# Substitutions in a nanobody designed against tropomodulin

The target was tropomodulin from Strongyloidea.

Target sequence: MNENRIISWEEAERILMDTSSAPVKSSLPEQVRPTEPDNDTDVDQCIQKLLDNDPHLKEINLNNMKRTPIPQIRRLLEAMAYNEHCERLSLANMGLYDNDIAVLLTVIEMNTALRKLNLETNYLSGDFFAKLFRAALV

Starting nanobody, numbered sequentially along the chain: QVQLVESGGGLVQPGRSLRLSCAASGYDISGYPSAWYRQAPGKQRELVASILFSGITNYADSVKGRFTISRDNGKNTVYLQMNSLKPEDTAVYYCNVNRKGYWGQGTQVTVSS

Co-folded model of the target and the binder:
């Protein structure tokens, strides 16, 4: 598929049902180069706008920002919890493992604005995606 | 069954302080973010303060420096300390835990001379 790697909630649910019997290495293969350009998004500014519930911040793209400190990513995810406006979040190709973003499971359970979440090309397990999809269905 | 019970509202003069409490039962709040919202007559409900499960706090600009959100996990309770109250702070204040899950019934705060 030569399209982007954004997975809708409905597509993610179908994938879960197809792979329910065994853990799946998520975000494979790692040798696929991202097709998106290098990214210089100001993460601290995004965090502050999310916390301030800025109605104009509809999309946050952190794709390919592999040097972003994990604590900063977690802070951004926590800032999503009460945000009512950001509809799209992209975290593709950031070198993330399940434990790095475990807080996302709680955030997805409660966030009401997010419609698209891109986690492709990371080191996330099938078990993580199963938990994520269940959290989204709450 | 889960209940959130707000208390501490009332009628006060400008410049005074109130402390709102939100006691949770049937639900352990330590695993989830909590927030205070308010709704003034004729206005939409707005986020006033939030506290994330990591302890990070945030405040609306209109209350920053005057209001403090806190949590006592041992008492399963969220607080909002409101100092230097202004007439603009008049509203019904709502506690929320886990945004989709649980809301209190609200407590009235009225600030008037």
């Amino acid at each position: 598929m030569n399209e982007n790697r954004i997975i809708s909630w409905e597509e993610a649910e179908r994938i879960l049902m197809d792979t329910s019997s065994a853990p799946v290495k998520s975000s494979l293969p790692e040798q696929v180069r991202p097709t998106e350009p290098d990214n210089d998004t100001d993460v601290d500014q995004c965090i502050q706008k999310l916390l301030d519930n800025d109605p104009h911040l509809k999309e946050i793209n952190l794709n390919n920002m592999k040097r972003t400190p994990i604590p900063q990513i977690r802070r951004l995810l926590e800032a999503m919890a009460y945000n009512e406006h950001c509809e799209r979040l992209s975290l593709a190709n950031m070198g993330l493992y399940d434990n790095d973003i475990a807080v996302l499971l709680t955030v997805i359970e409660m966030n009401t604005a997010l419609r698209k979440l891109n986690l492709e090309t990371n080191y996330l397990s099938g078990d993580f995606f199963a938990k994520l999809f269940r959290a989204a269905l709450v | 069954q889960v209940q959130l019970v707000e208390s501490g509202g009332g009628l006060v003069q400008p410049g005074r302080s109130l402390r709102l409490s939100c006691a949770a039962s049937g639900y352990d709040i330590s695993g989830y973010p909590s927030a205070w919202y308010r709704q003034a007559p004729g206005k939409q409900r707005e986020l006033v303060a939030s506290i994330l499960f990591s302890g990070i706090t945030n405040y609306a600009d209109s209350v920053k420096g005057r209001f403090t959100i806190s949590r006592d996990n041992g008492k399963n309770t969220v607080y909002l300390q409101m100092n230097s109250l202004k007439p603009e702070d008049t509203a019904v204040y709502y506690c929320n835990v886990n945004r989709k899950g649980y809301w209190g019934q609200g407590t009235q705060v009225t600030v008037s001379s």

Every structure and every effect on binding described here came from computation rather than experiment.

Mutant 1. Threonine in place of Ser50 and leucine in place of Phe53, both in the binder's CDR2, produced tighter predicted binding than the starting sequence. Thr50 lay against the target's Tyr82 as serine had, but with an extra methyl group. Phe53 had rested on the target's Val103, whereas Leu53 made a backbone hydrogen bond to the target's Glu78. Elsewhere, the binder's Tyr32 gained a hydrogen bond to Glu109, and its Arg99 lost contacts with Tyr82 and Glu84. Neither substitution could be credited alone, and the pair became the parent sequence.

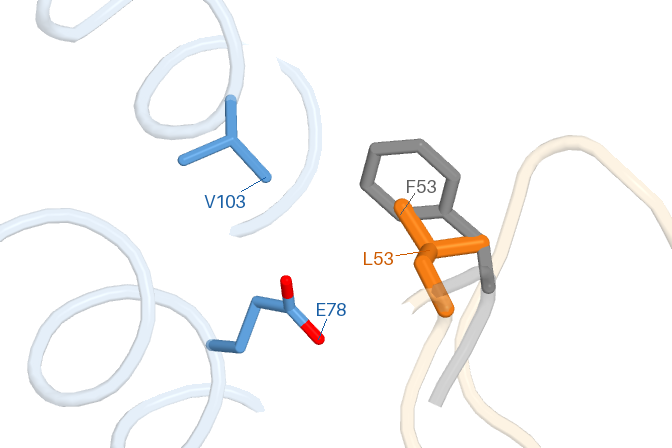
Leucine in place of Phe53 near the target's Glu78 and Val103, with the old side chain gray, the new one orange and target residues blue. Each close-up shows one of several predicted models, with close polar atoms joined by dashes; the discussion ignores those that don't recur across predictions.

Mutant 2. With isoleucine in place of Pro33 in CDR1, the binder was predicted to bind the target far less readily. Proline had sat against the target's Ala81, Tyr82 and Met110, with a backbone hydrogen bond to Tyr82. The mutant could not be placed reliably on the target, so there were no new contacts to explain the loss. The parent sequence was kept.

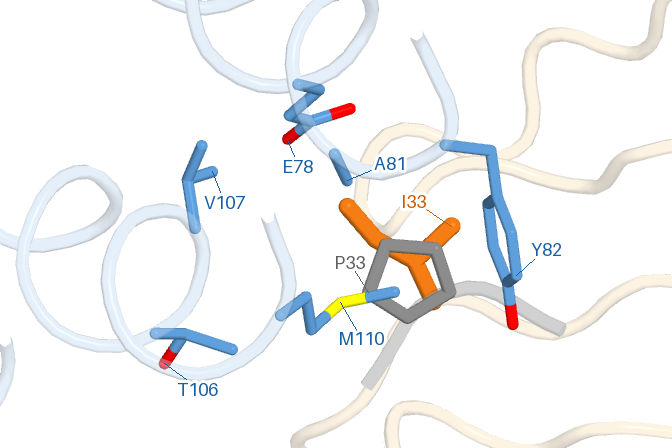
Isoleucine in place of Pro33, with the target's Ala81, Tyr82 and Met110 among the residues drawn.

Mutant 3. Serine in place of Tyr32, together with isoleucine in place of Pro33, appeared to impair predicted binding. Tyr32 had covered the target's Thr106 and Met110 and hydrogen-bonded to Glu109, while the much shorter serine made no lasting contact. Ile33 kept the backbone bond to Tyr82 and touched Glu78, Ala81 and Tyr82. The pair fared less badly than isoleucine alone, so the missing tyrosine contacts could not simply be blamed. Neither substitution was retained.

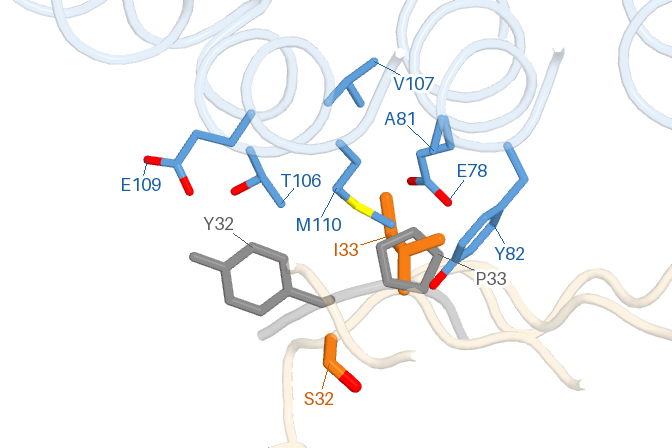
Serine in place of Tyr32 and isoleucine in place of Pro33, near the target's Tyr82, Thr106, Glu109 and Met110.

Mutant 4. Relative to the parent sequence, proline in place of Ile56 in CDR2 and isoleucine in place of Arg99 in CDR3 made a much poorer predicted binder. Ile56 had leaned on the target's Arg75, and Arg99 had only grazed Met110. No trustworthy complex emerged. Proline restricts the backbone and may have distorted CDR2, but the two effects could not be separated, and both substitutions were dropped.

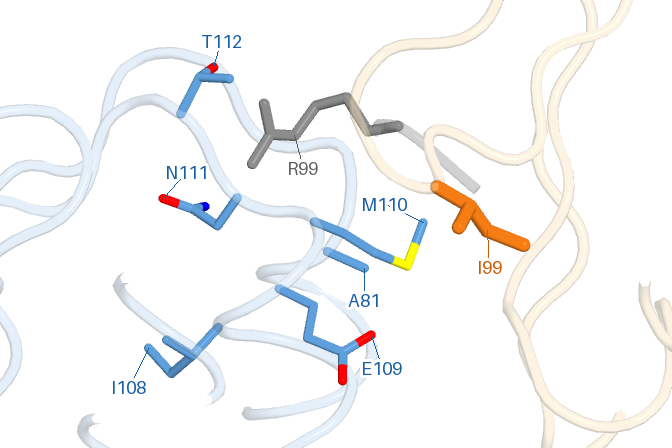
Isoleucine in place of Arg99, laid onto the parent's pose near the target's Glu109, Met110 and Thr112.

Mutant 5. Lysine in place of Gly31 in CDR1, with serine in place of Thr50, was expected to weaken binding. Like glycine, Lys31 hardly reached the target's Thr106. Ser50 only brushed the Tyr82 that threonine had pressed against, and the binder's Asn58 lost its hydrogen bond to the target's Asp52. Threonine's methyl group may have helped seat the aromatic ring, although the lysine could also have mattered. The parent sequence stood.

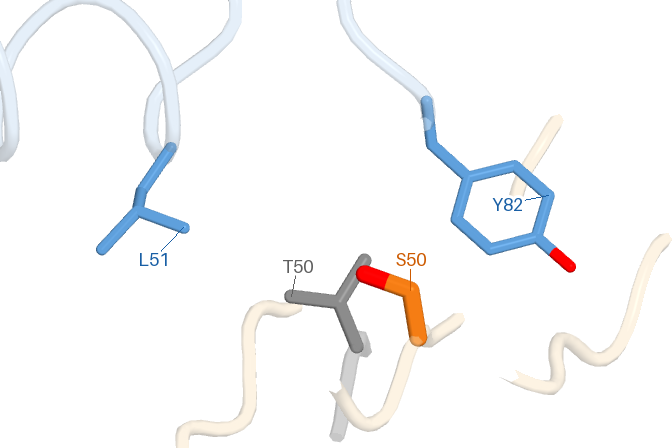
Serine in place of Thr50, beside the target's Leu51 and Tyr82.

Mutant 6. Arginine in place of Leu53 and asparagine in place of Arg99 gave looser predicted binding than the parent sequence. Arg53 kept the backbone hydrogen bond to the target's Glu78, but its positive charge found no salt bridge. Asn99 was as marginal against Met110 as arginine had been. The binder's Lys100 gained contact with Met110 while its Tyr32 lost the bond to Glu109, an exchange that did not clearly explain the result. The mutant was set aside.

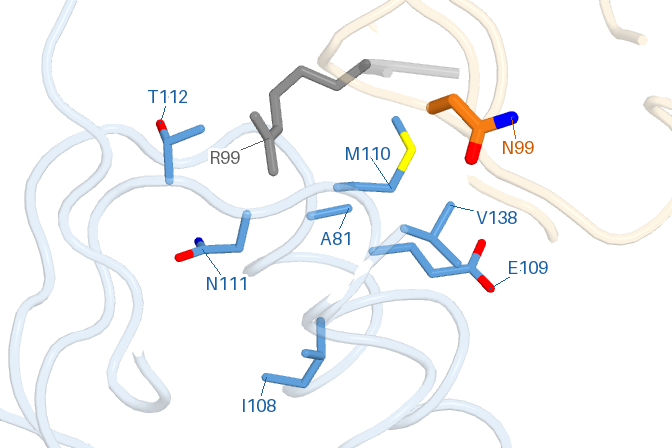
Asparagine in place of Arg99, near the target's Glu109, Met110 and Asn111.

Mutant 7. Given phenylalanine in place of Tyr32 and lysine in place of Leu52 in CDR2, the binder was predicted to bind much less readily. Phenylalanine lacked the hydroxyl with which tyrosine could bond to the target's Glu109. Lysine put a charge where leucine had nestled against the target's Leu51 and Glu78, which might have been costly beside a nonpolar side chain. With no dependable model of the complex, both explanations remained conjecture, and the pair was discarded.

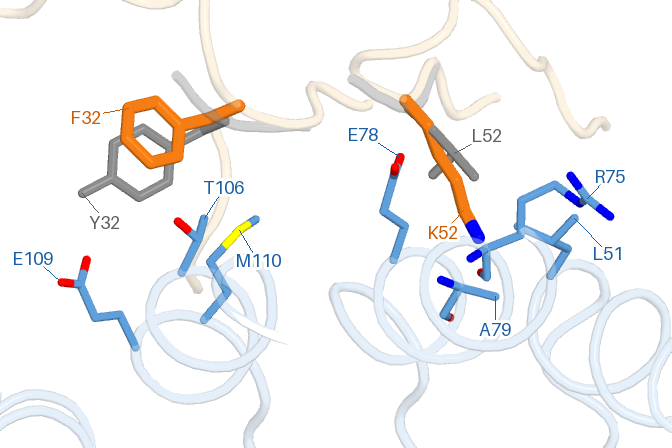
Phenylalanine in place of Tyr32 and lysine in place of Leu52, laid onto the parent's pose near the target's Leu51, Glu78 and Glu109.

Mutant 8. Tyrosine in place of Leu53 and tryptophan in place of Asn58, both in CDR2, appeared to impair predicted binding severely. Leu53 had bonded to the target's Glu78 through its backbone. Asn58 had hydrogen-bonded to the target's Gln48, Asp52 and the backbone of Leu51. A small amide can both donate and accept hydrogen bonds, and a bulky indole was unlikely to reproduce that network. The mutant's position on the target was too uncertain to check this, and the parent sequence stayed.

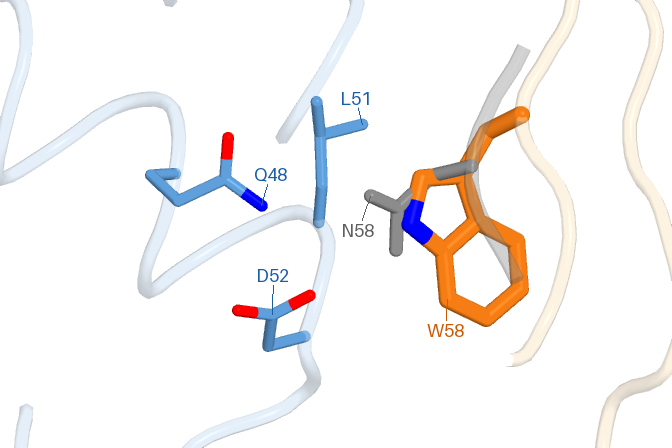
Tryptophan in place of Asn58, with the target's Gln48, Leu51 and Asp52.

Mutant 9. Compared with the parent sequence, serine in place of Thr50 and phenylalanine in place of Leu52 made a poorer predicted binder. Each kept its predecessor's target partners: Tyr82 for Ser50, and Leu51 and Glu78 for Phe52. However, the binder's Pro33 lost contact with Ala81, and its Asn58 lost the bond to Asp52. The pair may have disturbed neighboring contacts without adding any, and it was not carried forward.

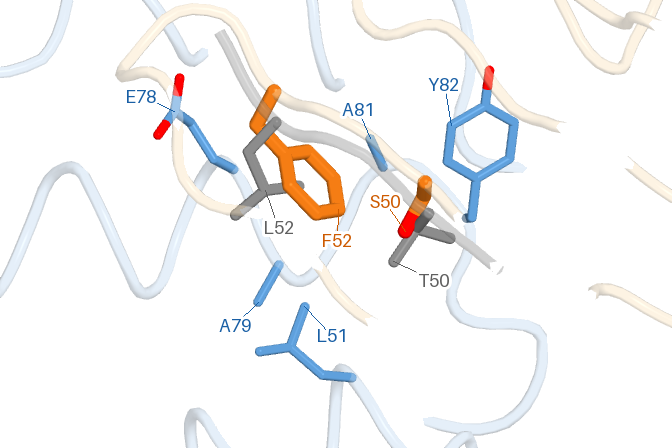
Serine in place of Thr50 and phenylalanine in place of Leu52, near the target's Leu51, Glu78 and Tyr82.

Mutant 10. Proline in place of Arg99 was expected to improve binding. Where arginine had scarcely met the target's Met110, the proline ring settled against both Met110 and Tyr82. The binder's neighboring Lys100 gained contact with Met110 and a hydrogen bond to the backbone of Ile108, though its Ser54 and Asn96 lost bonds to Glu78 and Tyr82, respectively. A compact, nonpolar ring plausibly suited this surface and stiffened CDR3. This mutant became the parent sequence.

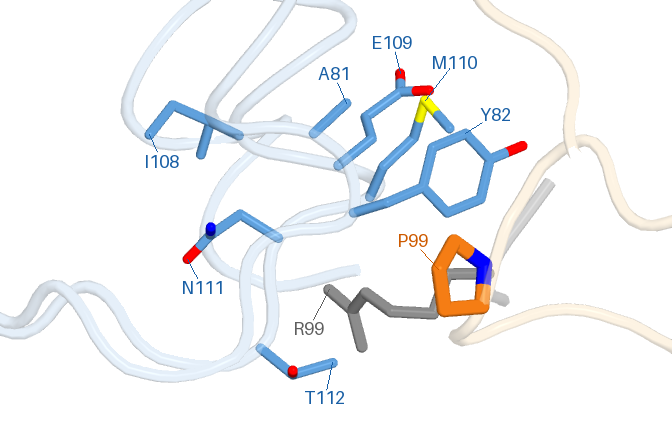
Proline in place of Arg99, near the target's Tyr82, Ile108 and Met110.

Mutant 11. Phenylalanine in place of Leu52, this time alone, produced looser predicted binding than the parent sequence. The ring kept leucine's contacts with the target's Leu51 and Glu78 and added Ala79, but the binder's Asn58 lost its hydrogen bonds to Gln48 and Asp52. In this setting, the extra bulk seemed to cost more in nearby polar contacts than it returned in packing. Leucine was kept.

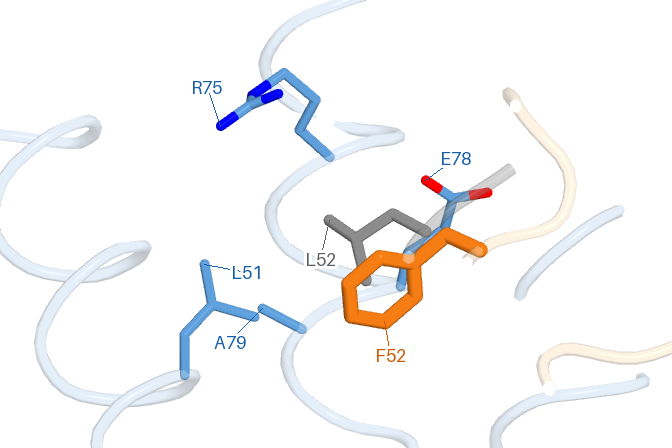
Phenylalanine in place of Leu52, near the target's Leu51, Glu78 and Ala79.

Mutant 12. With isoleucine in place of Pro33 and methionine in place of Ile56, the binder was predicted to bind more readily. Proline at 33 had by now been touching only the target's Tyr82. Isoleucine kept that contact and the backbone bond, and also reached Glu78, Ala81 and Met110. The flexible Met56 lay on the target's Leu51, whereas Ile56 had lain on Arg75. Broader nonpolar packing probably helped, but since Ile33 had fared badly before, its value seemed to depend on its companions, perhaps Met56 or Pro99. Both substitutions entered the parent sequence.

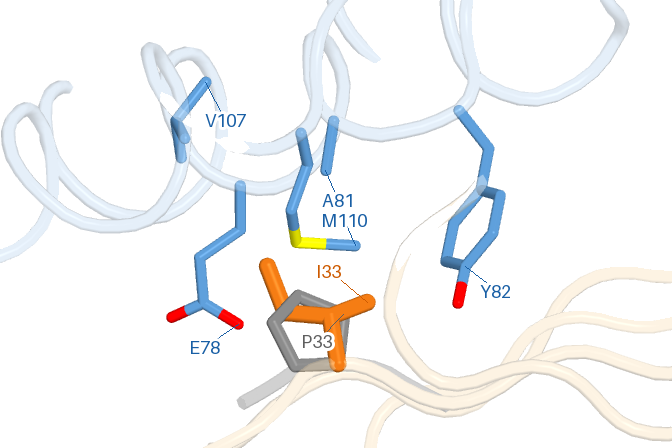
Isoleucine in place of Pro33, near the target's Glu78, Ala81, Tyr82 and Met110.

Mutant 13. Alanine in place of Lys100 in CDR3 appeared to impair predicted binding greatly. Lysine had hydrogen-bonded to the backbone of the target's Ile108, Glu109 and Asn111 and had lain along Glu109, Met110 and Thr112. A long side chain ending in an amino group suits a cluster of backbone carbonyls, and alanine offers neither the reach nor the donor. That probably explained why no convincing complex was found. Lysine remained.

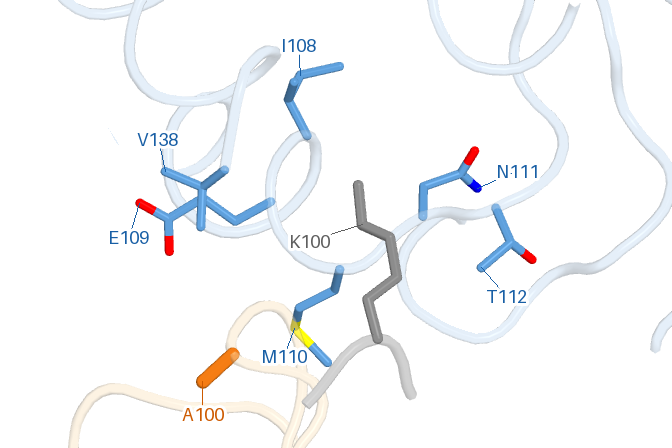
Alanine in place of Lys100, laid onto the parent's pose near the target's Ile108, Glu109 and Asn111.

Mutant 14. Relative to the parent sequence, phenylalanine in place of Leu52 made a better predicted binder. Leucine had been left touching only the target's Glu78, whereas the ring spanned Leu51, Glu78 and Tyr82. The binder shifted, bringing its framework Leu47 onto Tyr82 and giving its Ser54 backbone and side-chain hydrogen bonds to Glu78. Its Ile33 gave up Glu78, Ala81 and the backbone bond to Tyr82. This parent differed from that of mutant 11 only by Ile33 and Met56, which presumably let the ring find a better fit. Phe52 was carried forward.

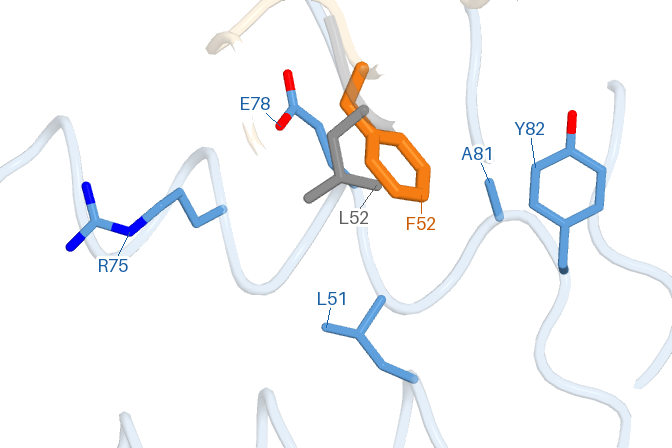
Phenylalanine in place of Leu52, near the target's Leu51, Glu78 and Tyr82.

Mutant 15. Phenylalanine in place of Asn58 was expected to weaken binding. The ring touched the target's Leu51 and Tyr82 but could not make asparagine's hydrogen bond to the Leu51 backbone. Despite a few new contacts elsewhere, the binder's Phe52 lost Leu51, its Ile33 lost Tyr82, and its framework Lys64 lost a salt bridge to Asp52. A small polar residue seemed to suit this site better, and asparagine was kept.

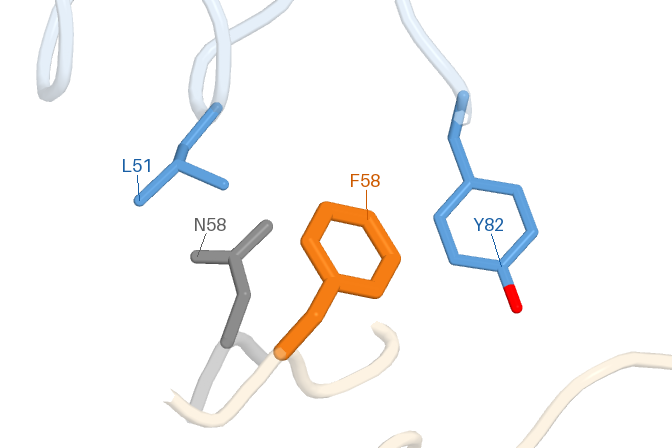
Phenylalanine in place of Asn58, beside the target's Leu51 and Tyr82.

Mutant 16. Tyrosine in place of Thr50 and glutamate in place of Ser54, both in CDR2, gave far looser predicted binding than the parent sequence. Threonine had fitted against the target's Tyr82, and serine had bonded twice to Glu78. Tyrosine may have crowded the former, and glutamate may have repelled the latter. No reliable arrangement was obtained to distinguish these possibilities, and both substitutions were dropped.

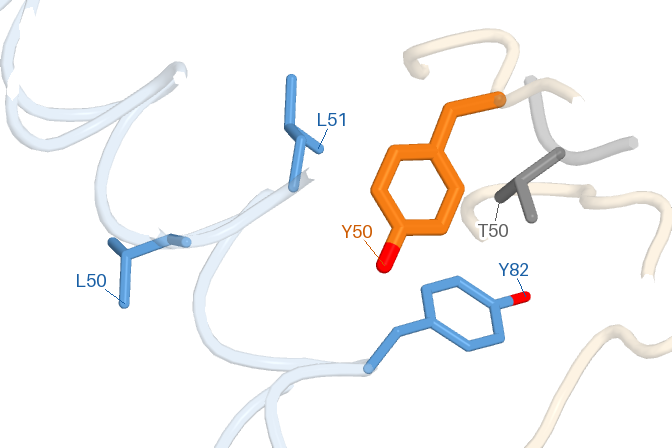
Tyrosine in place of Thr50, near the target's Leu50, Leu51 and Tyr82.

Mutant 17. With glycine in place of Phe52, the binder was predicted to bind far less readily. The ring's contacts with the target's Leu51, Glu78 and Tyr82 shrank to a faint touch on Glu78. The binder moved, and although CDR1 regained some contacts, its Leu47 and Thr50 left Tyr82 and its Ser54 lost the backbone bond to Glu78. The ring had apparently supported its neighbors as well as supplying its own packing. It stayed in the parent sequence.

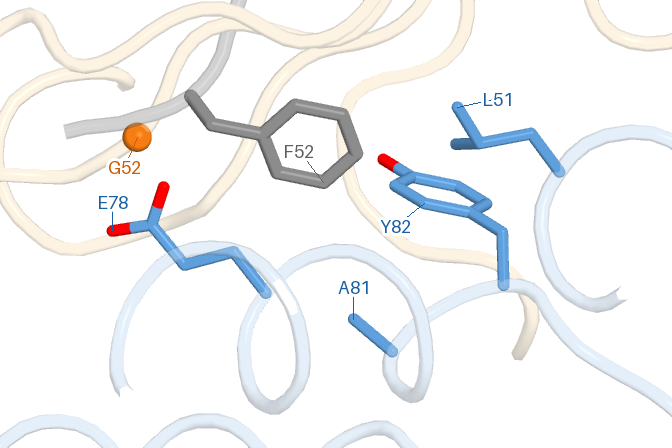
Glycine in place of Phe52, near the target's Leu51, Glu78 and Tyr82.

Mutant 18. Glutamine in place of Ser54 appeared to impair predicted binding sharply. Serine's two hydrogen bonds to the target's Glu78 gave way to a glancing contact. As the binder shifted, its Ala35 and Tyr37 met Tyr82, but its Phe52 lost Tyr82 and its Met56 lost Leu51 and Glu78. Glutamine can donate hydrogen bonds too, so its greater length was the likelier problem. Serine was retained.

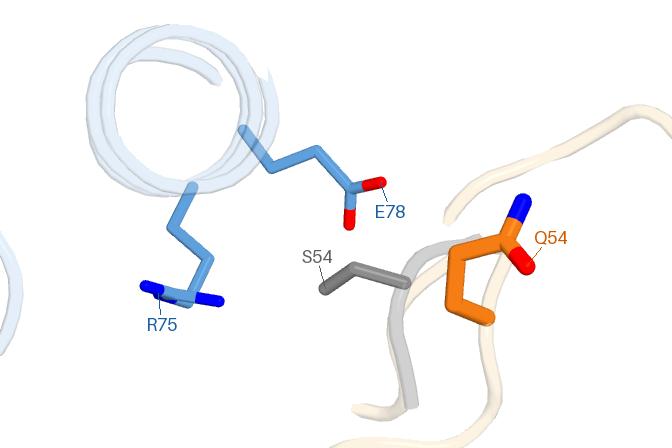
Glutamine in place of Ser54, beside the target's Arg75 and Glu78.

The best design overall was mutant 14, which carried Ile33, Thr50, Phe52, Leu53, Met56 and Pro99. It was predicted to bind far better than the starting nanobody, and its interface was modelled with confidence.

Final sequence: QVQLVESGGGLVQPGRSLRLSCAASGYDISGYISAWYRQAPGKQRELVATIFLSGMTNYADSVKGRFTISRDNGKNTVYLQMNSLKPEDTAVYYCNVNPKGYWGQGTQVTVSS

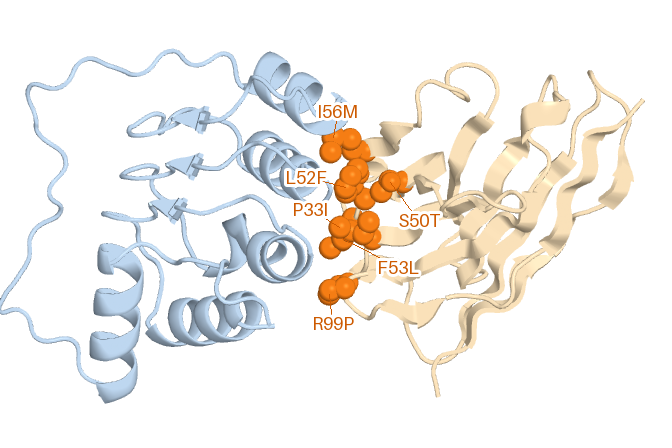
The whole final complex, with the target pale blue, the binder pale orange and the side chains that differ from the start as orange spheres.

The predictions favored a binder that surrounded the target's loop residue Tyr82 and covered the nearby helical residues Leu51, Glu78 and Met110. In the final design, the binder's Ile33, Leu47, Thr50 and Phe52 enclosed Tyr82, and its Asn98 hydrogen-bonded to it. The binder's Met56 spread over Leu51, Arg75, Glu78 and Ala79, while its compact Pro99 had moved onto Thr106 and Glu109. These packing positions mostly called for nonpolar side chains, though isoleucine at 33 and phenylalanine at 52 were favored only with suitable neighbors.

The favored polar contacts were short and closely fitted: the binder's Ser54 and the backbone of its Leu53 bonded to the target's Glu78, and its Asn58 bonded to the backbone of Leu51. The binder's Lys64 added a salt bridge to Asp52. Lysine was also strongly preferred to alanine at binder position 100, although it was not among the final design's contacts.

The predictions argued against removing the side chain at binder position 52, lengthening the one at 54 or putting an aromatic ring at 58. Lysine at 52, proline at 56 and tyrosine at 50 were also suspect, but each was tested only alongside another substitution.